Side-chain changes in a minibinder against a DUF1491 family protein

The target was a bacterial protein of the DUF1491 family, with this sequence: MDDRLPAHVWIEAEISKCQAKGLSVYYINKGSLTGGTLLLKINGLGNGFRILTQIRDLDGNLSWMDALGEGDLEEREIDRYISRSIERDPDIWAIEIEDKTLKNPFEENKGDEYE

Its site comprised strands bearing nonpolar side chains, neighbouring loops rich in acidic residues, and a helix displaying arginines.

The binder was an 84-residue miniprotein that faced this site with two helices, and it began as: SPLLNPENLDPEEAIIYIHFLQDELYDLRQQMRALRSGAGGLSSAARRREYEIVLRAYDEVREELREVKEALEEAFRRRRRARQ

Computed backbone of the complex, before any changes:
Amino acid sequence: MDDRLPAHVWIEAEISKCQAKGLSVYYINKGSLTGGTLLLKINGLGNGFRILTQIRDLDGNLSWMDALGEGDLEEREIDRYISRSIERDPDIWAIEIEDKTLKNPFEENKGDEYE
Amino acid sequence: SPLLNPENLDPEEAIIYIHFLQDELYDLRQQMRALRSGAGGLSSAARRREYEIVLRAYDEVREELREVKEALEEAFRRRRRARQ
């Protein structure tokens, strides 16, 4: 497709970047090789949890939305959401990333990297 | 649509609808690209008319997507306030 890499290519590249930073990354579900939405579970290792769903901004660029809202999410709520999502559509991808900052490492945020 | 009312919105259903609308936008963008490239047998005038029809559909879906995202975000804000 003209504007999009196959899912397995793009996701593996992002996982490699995370691993190079020392982050632990685990597949929860491998979805369609070419498509599928990506769910990111961020495990803050005591600093909370996030669950992000892949979306597109109005210009069509990859973006992210908190799928259950911000705030104090229990891991159990996130795990149930992921399970229901996979049951509804097995083509989705789901990944857990351990990162105490709770930042989304799949986003490029260059404003904070200049020091 | 009931997904536009933050008070009654089901966030899980709203996320599913958001993904559906994003797929529709992608399909409409591909249609517009094909019409601009001149593929098919349409005359230049017919192609221009079809492009305008697709563009209106695209703008409508884009506006719907914006509204659903805003409603979802407001629903999450309301739930957070209710927990305090």

All structures and outcomes described here were predicted by computer, and none was measured in an experiment. Each design was made by changing binder residues in the parent sequence, the best one found up to that point.

Design 1. Glu12Ala removed a first-helix glutamate that lay against target Tyr81 and formed salt bridges with target Arg84 and Arg88. Glu73Asp shortened a second-helix residue that grazed target Met65. The pair was predicted to weaken binding. No reliable model of the complex emerged, but lost charge pairing was a plausible cause.

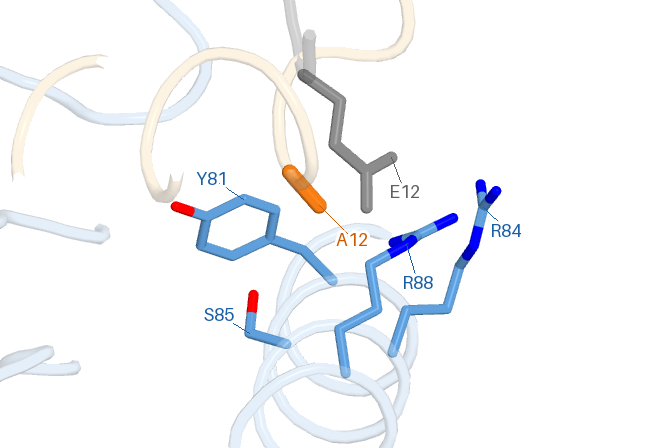
Glu12Ala is shown near target Tyr81, Arg84 and Arg88, with the old side chain gray, the new one orange and target residues blue. In every panel, a dashed line is a polar contact in that particular model; the discussion ignores those that don't recur across predictions.

Design 2. Gln30Arg altered a position with no lasting target contact, Leu72Val shortened a side chain resting on target Met65, and Phe76Leu replaced a ring lying over target Ala67, Leu68 and Gly69. The combination was predicted to be neutral and was not kept. Its binding geometry was uncertain, leaving open whether the smaller side chains preserved that packing.

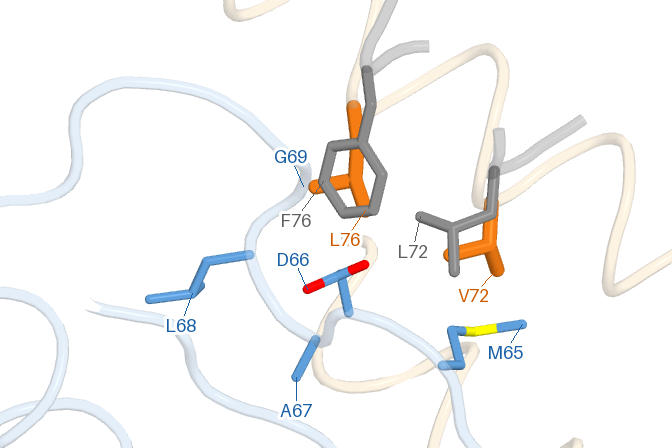
Phe76Leu and Leu72Val are shown beside target Met65 through Gly69.

Design 3. Glu12Gln and Glu73Gln turned acids into amides, the former at the salt bridges to target Arg84 and Arg88, the latter near target Met65. The prediction was that they would destabilize the complex. The binder could not be placed with confidence. Since glutamine keeps roughly the size of glutamate, the result suggested a need for negative charge, most plausibly at position 12.

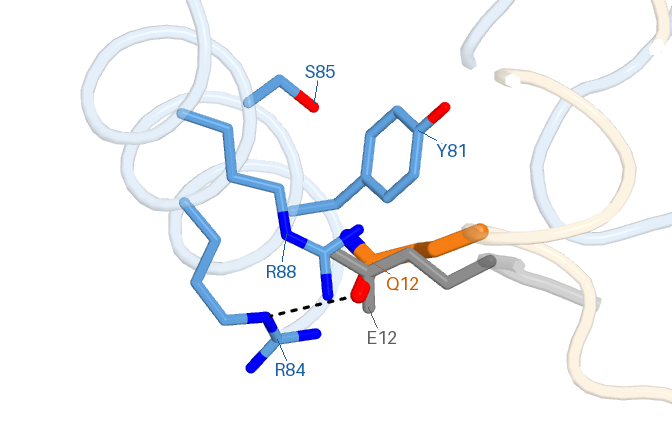
Glu12Gln is shown with target Tyr81, Arg84 and Arg88.

Design 4. Tyr26Arg replaced a ring touching target Met1, while Lys69Leu replaced a lysine that lay against target Met65 and hydrogen-bonded to the backbone of target Arg56. Together they were predicted to be deleterious. Without a dependable structure, the effect of losing the ring could not be separated from that of losing the lysine.

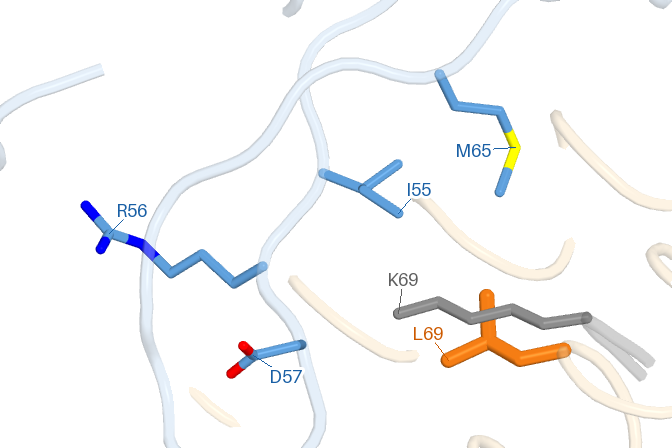
Lys69Leu appears with target Ile55, Arg56, Asp57 and Met65.

Design 5. Gln22Asn shortened an amide side chain resting on target Ile55, and Gln30Arg changed a residue outside the interface. This design was predicted to strengthen binding greatly and became the parent sequence. Binder Asn22 lay against target Arg56 and hydrogen-bonded to its backbone, while binder Lys69 lost its own bond there. Binder Ile15 gained packing with target Met65, and binder Ile18 with target Ile55. Because Arg30 made no persistent contact, the likelier explanation was that the shorter amide let the first helix settle against the strand.

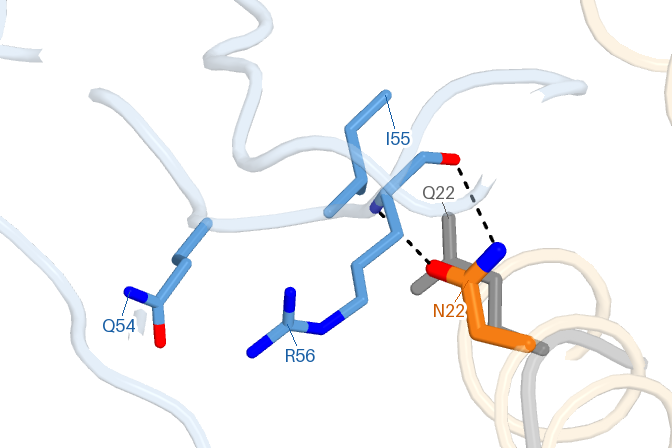
Gln22Asn is shown beside target Gln54, Ile55 and Arg56.

Design 6. Lys69Leu replaced a lysine that now only leaned on target Met65, and Arg80Ala trimmed an arginine that brushed target Glu70. The changes were predicted to be beneficial, and both were carried forward. Binder Leu69 met target Leu58, while Ala80 had no regular partner. Binder Ile15 gained contact with target Ala67, and binder Ile18 lost contact with target Met65. Unlike in design 4, the lysine had no hydrogen bond to give up, which may have favored a hydrophobic replacement.

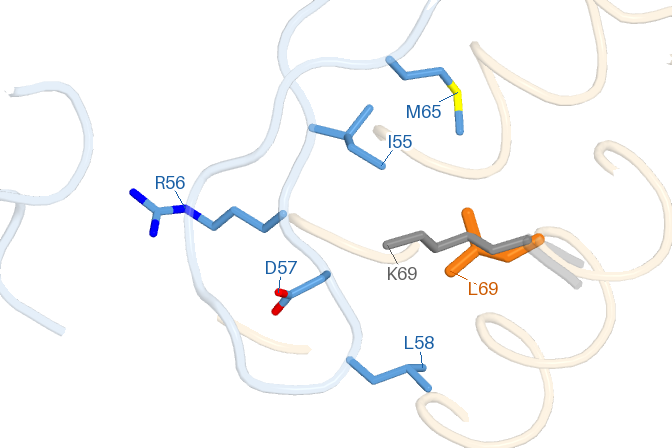
Lys69Leu is shown with target Arg56, Leu58 and Met65.

Design 7. Arg62Ser and Leu65Gly cut back two side chains that pressed against target Leu58. The arginine also bonded to that residue's backbone and paired with target Asp59. A large destabilization of the complex was predicted. No trustworthy arrangement was found, but such small residues probably left target Leu58 uncovered, and glycine may also have loosened the helix.

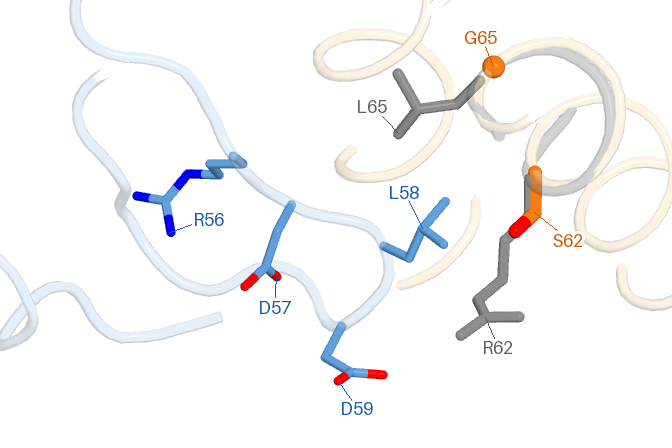
Arg62Ser and Leu65Gly, laid onto the earlier design's pose, are shown near target Leu58 and Asp59.

Design 8. Phe76Leu replaced the ring on target Leu68 and Gly69, and Arg83Tyr replaced an arginine loosely touching target Glu70, Asp72, Leu73 and Glu77. This pair was predicted to be severely damaging. Binder Leu76 retained the ring's partners, whereas Tyr83 only skimmed target Asp72. Binder Asp23 and Tyr26 engaged target Arg4, but binder Ile15 left target Met65. Removing a positive charge beside an acidic patch was a likely cost.

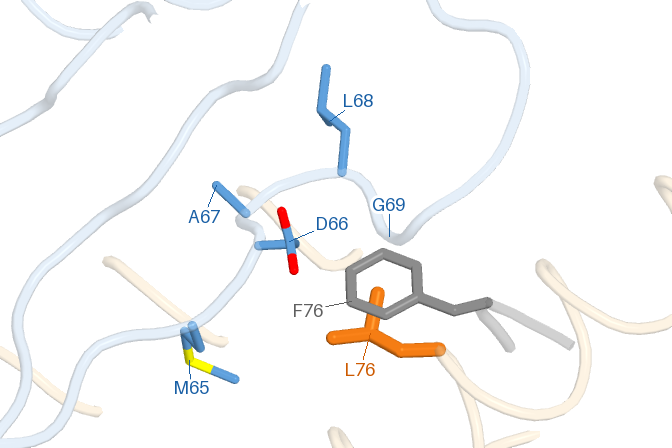
Phe76Leu appears beside target Ala67, Leu68 and Gly69.

Design 9. Glu12Asp shortened the partner of target Arg84 and Arg88, Asn22Lys replaced the amide bonded to target Arg56, and Arg62Tyr replaced the arginine holding target Leu58 and Asp59. Binding was predicted to weaken sharply. The complex could not be modelled reliably, and disruption of any of these polar contacts might have been responsible.

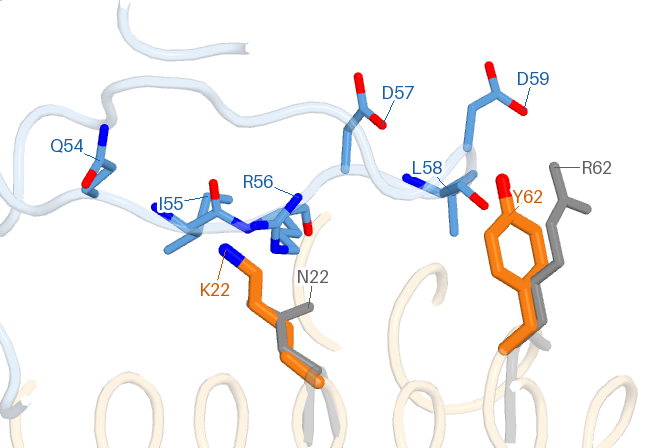
Arg62Tyr and Asn22Lys, laid onto the earlier design's pose, are shown with target Gln54 through Asp59.

Design 10. Arg29Gln changed a residue at the fringe of target Leu58, Asp59 and Gly60, while Arg33His and Arg79Lys changed residues without regular partners. The set was predicted to be tolerated, without a clear gain, and was not retained. Binder Lys79 bonded to the backbone of target Leu68 and formed a salt bridge with target Glu77; Gln29 and His33 stayed free. Exposed polar contacts compete with water, which may explain the lack of benefit.

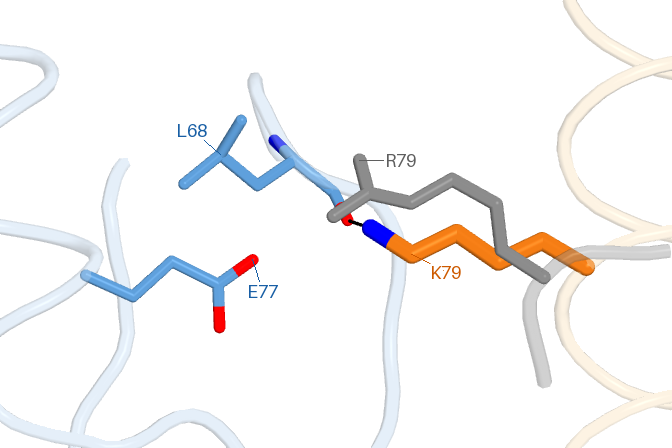
Arg79Lys is shown with target Leu68 and Glu77.

Design 11. Pro11Gly removed a proline that grazed target Ala67, and Phe76His put a polar ring in place of the one on target Leu68 and Gly69. The predicted effect was neutral, so the parent sequence stood. Binder Gly11 made no lasting contact. His76 kept the packing and hydrogen-bonded to the backbone of target Gly69, suggesting that this loop could accommodate some polarity.

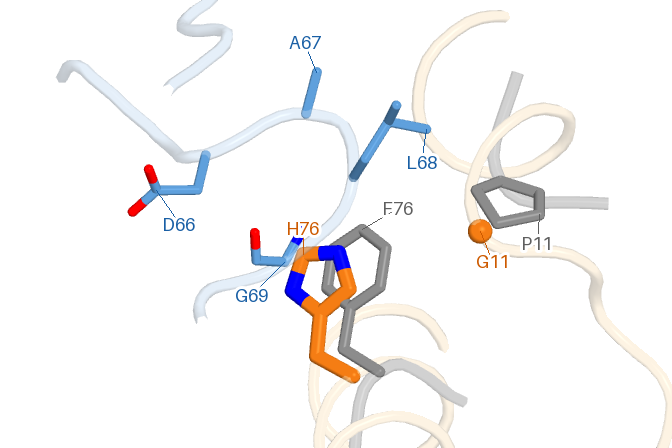
Phe76His and Pro11Gly appear near target Asp66 through Gly69.

Design 12. Glu70Arg reversed a binder charge away from the interface. Leu72Val and Phe76Leu reduced the side chains on target Met65 and on target Leu68 and Gly69, respectively. The design was predicted to stabilize the complex and became the parent sequence. Binder Arg70 remained free, Val72 and Leu76 kept the old contacts, and Leu76 and Ile18 also reached target Met65. Binder Ala80 met target Glu70, and binder Arg83 bonded to the backbone of target Leu68. Smaller side chains may have let the second helix approach the loop, although the same pair had brought no gain in the different setting of design 2.

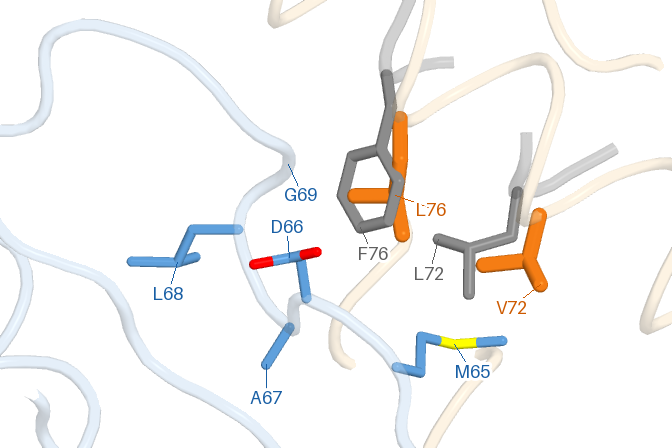
Phe76Leu and Leu72Val are shown with target Met65, Leu68 and Gly69.

Design 13. Leu28Tyr, Arg47Ala and Leu55Lys all changed residues that made no sustained contact with the target. They were predicted to be neutral and were set aside. The replacements also stayed clear of the target, which probably explained why they mattered so little.

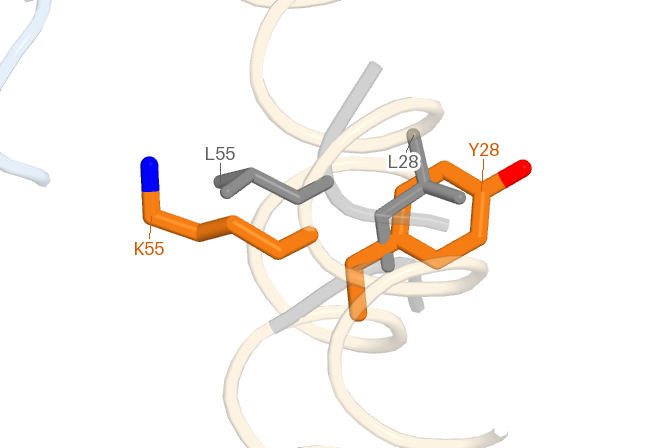
Leu28Tyr and Leu55Lys are shown, with no target residue near enough to draw.

Design 14. Ile18Gln made a polar residue of one nestled against target Ile55 and Met65, and Glu73Gln neutralized an acid at the edge of target Met65. The changes were predicted to be damaging. Binder Gln18 kept only target Ile55, while Gln73 rested on target Met65. Among other shifts, binder Ile15 lost target Met65 and Ala67, and binder Glu12 lost its salt bridge to target Arg84. An amide in this nonpolar cluster may have unsettled the first helix.

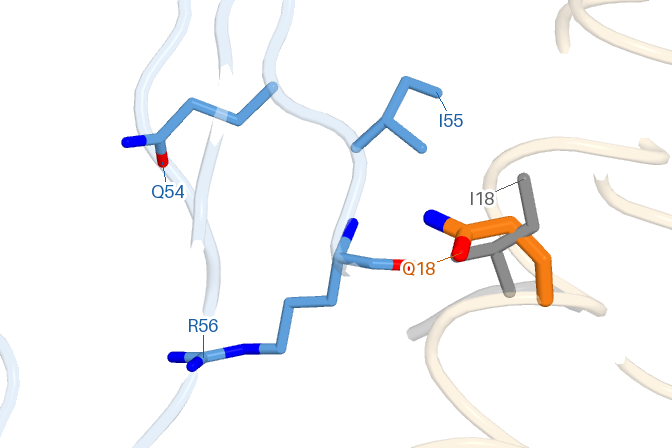
Ile18Gln is shown near target Gln54, Ile55 and Arg56, with the old binder laid onto the new pose.

Design 15. Asn22Thr replaced the amide bonded to the backbone of target Arg56, and Arg62Asn replaced the arginine engaging target Leu58 and Asp59. The outcome was predicted to be strongly deleterious. No convincing structure resulted. Threonine may have lacked the reach for the backbone bond, and asparagine could not supply a salt bridge.

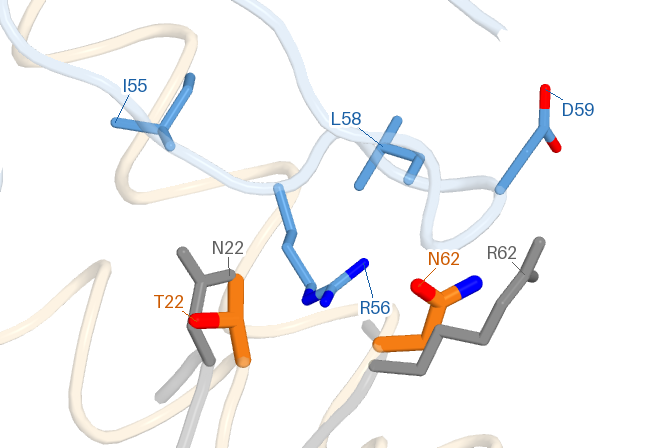
Asn22Thr and Arg62Asn appear with target Ile55, Arg56, Leu58 and Asp59.

Design 16. Asn22Gly deleted the side chain bonded to target Arg56, and Leu76Tyr enlarged the one on target Met65, Leu68 and Gly69. This combination was predicted to weaken binding. Binder Gly22 hardly reached target Arg56. Tyr76 stayed on the loop and bonded to the backbone of target Ala67, but left target Met65. Binder Leu69 and Ala80 lost their packing, and new contacts by binder Tyr26 and Arg29 apparently did not compensate for these losses.

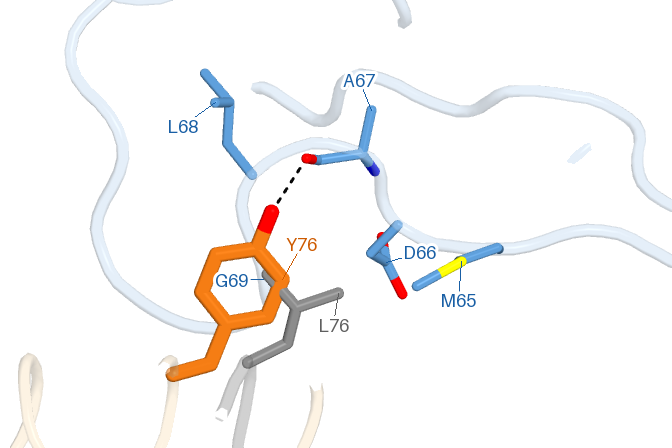
Leu76Tyr is shown beside target Met65 through Gly69.

Design 17. Glu73Tyr enlarged a residue that brushed target Met65, while Arg47Ala and Arg78Ile replaced arginines outside the interface. The three were predicted to leave binding about the same and were not adopted. Binder Tyr73 settled on target Met65 as binder Ile18 lost it, so one contact may simply have been traded for another.

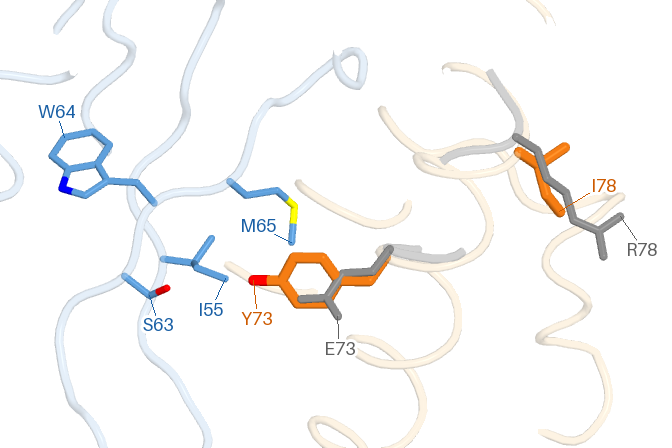
Glu73Tyr and Arg78Ile are shown with target Ile55, Trp64 and Met65.

Design 18. Arg29Lys and Glu73Val altered residues lightly touching target Leu58 through Gly60 and target Met65, respectively. Leu76Ile moved the branch point of the side chain on target Met65, Leu68 and Gly69. The set was predicted to destabilize the complex greatly. Binder Lys29 bonded to the backbone of target Asp59, and Ile76 exchanged target Gly69 for Ala67. Despite gains elsewhere, binder His19 lost its bond to target Thr53, and binder Leu69 left target Leu58. The added beta-branched residues, which suit helices less well, may have shifted the fit.

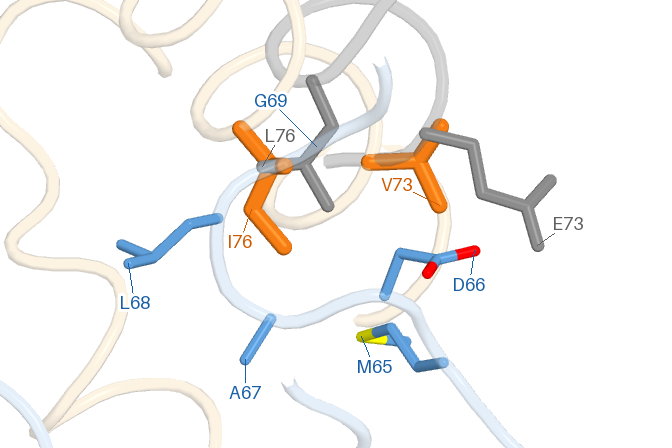
Leu76Ile and Glu73Val appear near target Met65, Ala67, Leu68 and Gly69.

Design 19. Glu12Ile removed the charge paired with target Arg84 and Arg88. Arg83Glu reversed the charge of a residue that paired with target Glu77, touched target Leu73 and bonded to the backbone of target Leu68 and Glu70. Much weaker binding was predicted. Binder Ile12 lay against target Tyr81 and Arg84, while Glu83 only skimmed target Glu70 and Gly71. Although binder Asp10 now paired with target Arg84, poorer charge matching at both positions was the likely cause.

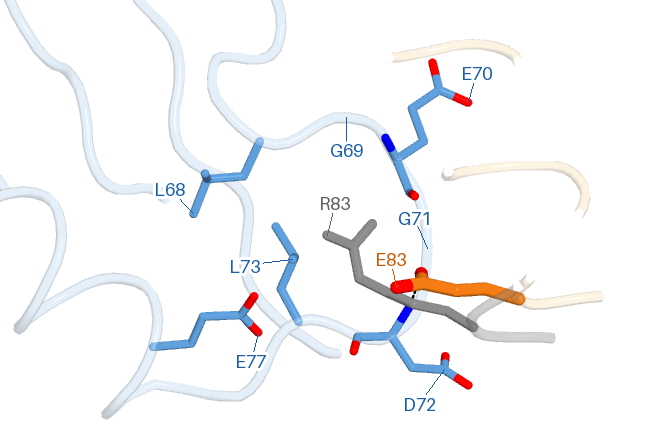
Arg83Glu is shown with target Glu70, Gly71, Leu73 and Glu77.

The best overall was design 12, which carried Gln22Asn, Gln30Arg, Lys69Leu, Glu70Arg, Leu72Val, Phe76Leu and Arg80Ala. Its interface was modelled with confidence, and it was predicted to bind far better than the starting design.

Its sequence was: SPLLNPENLDPEEAIIYIHFLNDELYDLRRQMRALRSGAGGLSSAARRREYEIVLRAYDEVREELREVLRAVEEALRRRARARQ

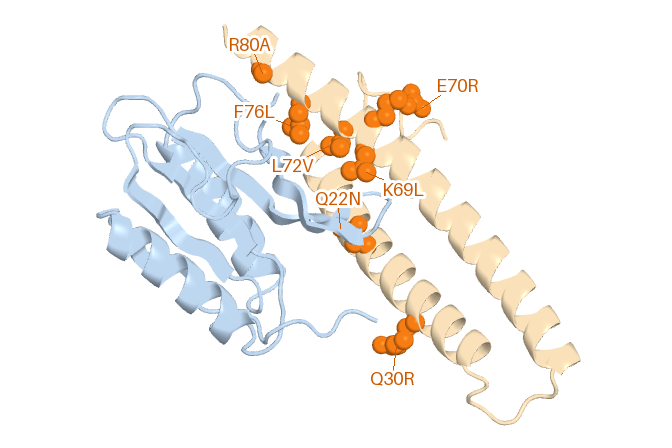
The whole final complex is shown with the target pale blue, the binder pale orange and side chains that differ from the start as orange spheres.

Because changes always came in groups, the preferences of single positions remained inferences. On the binder's first helix, the predictions favored Glu12 facing target Arg84 and Arg88, and nonpolar Ile15 and Ile18 over the target patch around Ile55 and Met65. They also favored side chains able to hydrogen-bond along the strand, with His19 reaching target Thr53 and Gln54, and the short amide of Asn22 reaching the backbone of target Arg56.

On the second helix, they favored Arg62 beside target Asp59, with Leu65 and Leu69 covering target Leu58. Modestly sized Val72, Leu76 and Ala80 suited target Met65 and the following loop, and positive Arg83 suited the acidic patch around target Glu77. The predictions argued against removing the charges at binder positions 12, 62 and 83, replacing Asn22, or making position 18 polar, and they offered little reward for changes confined to residues outside the interface.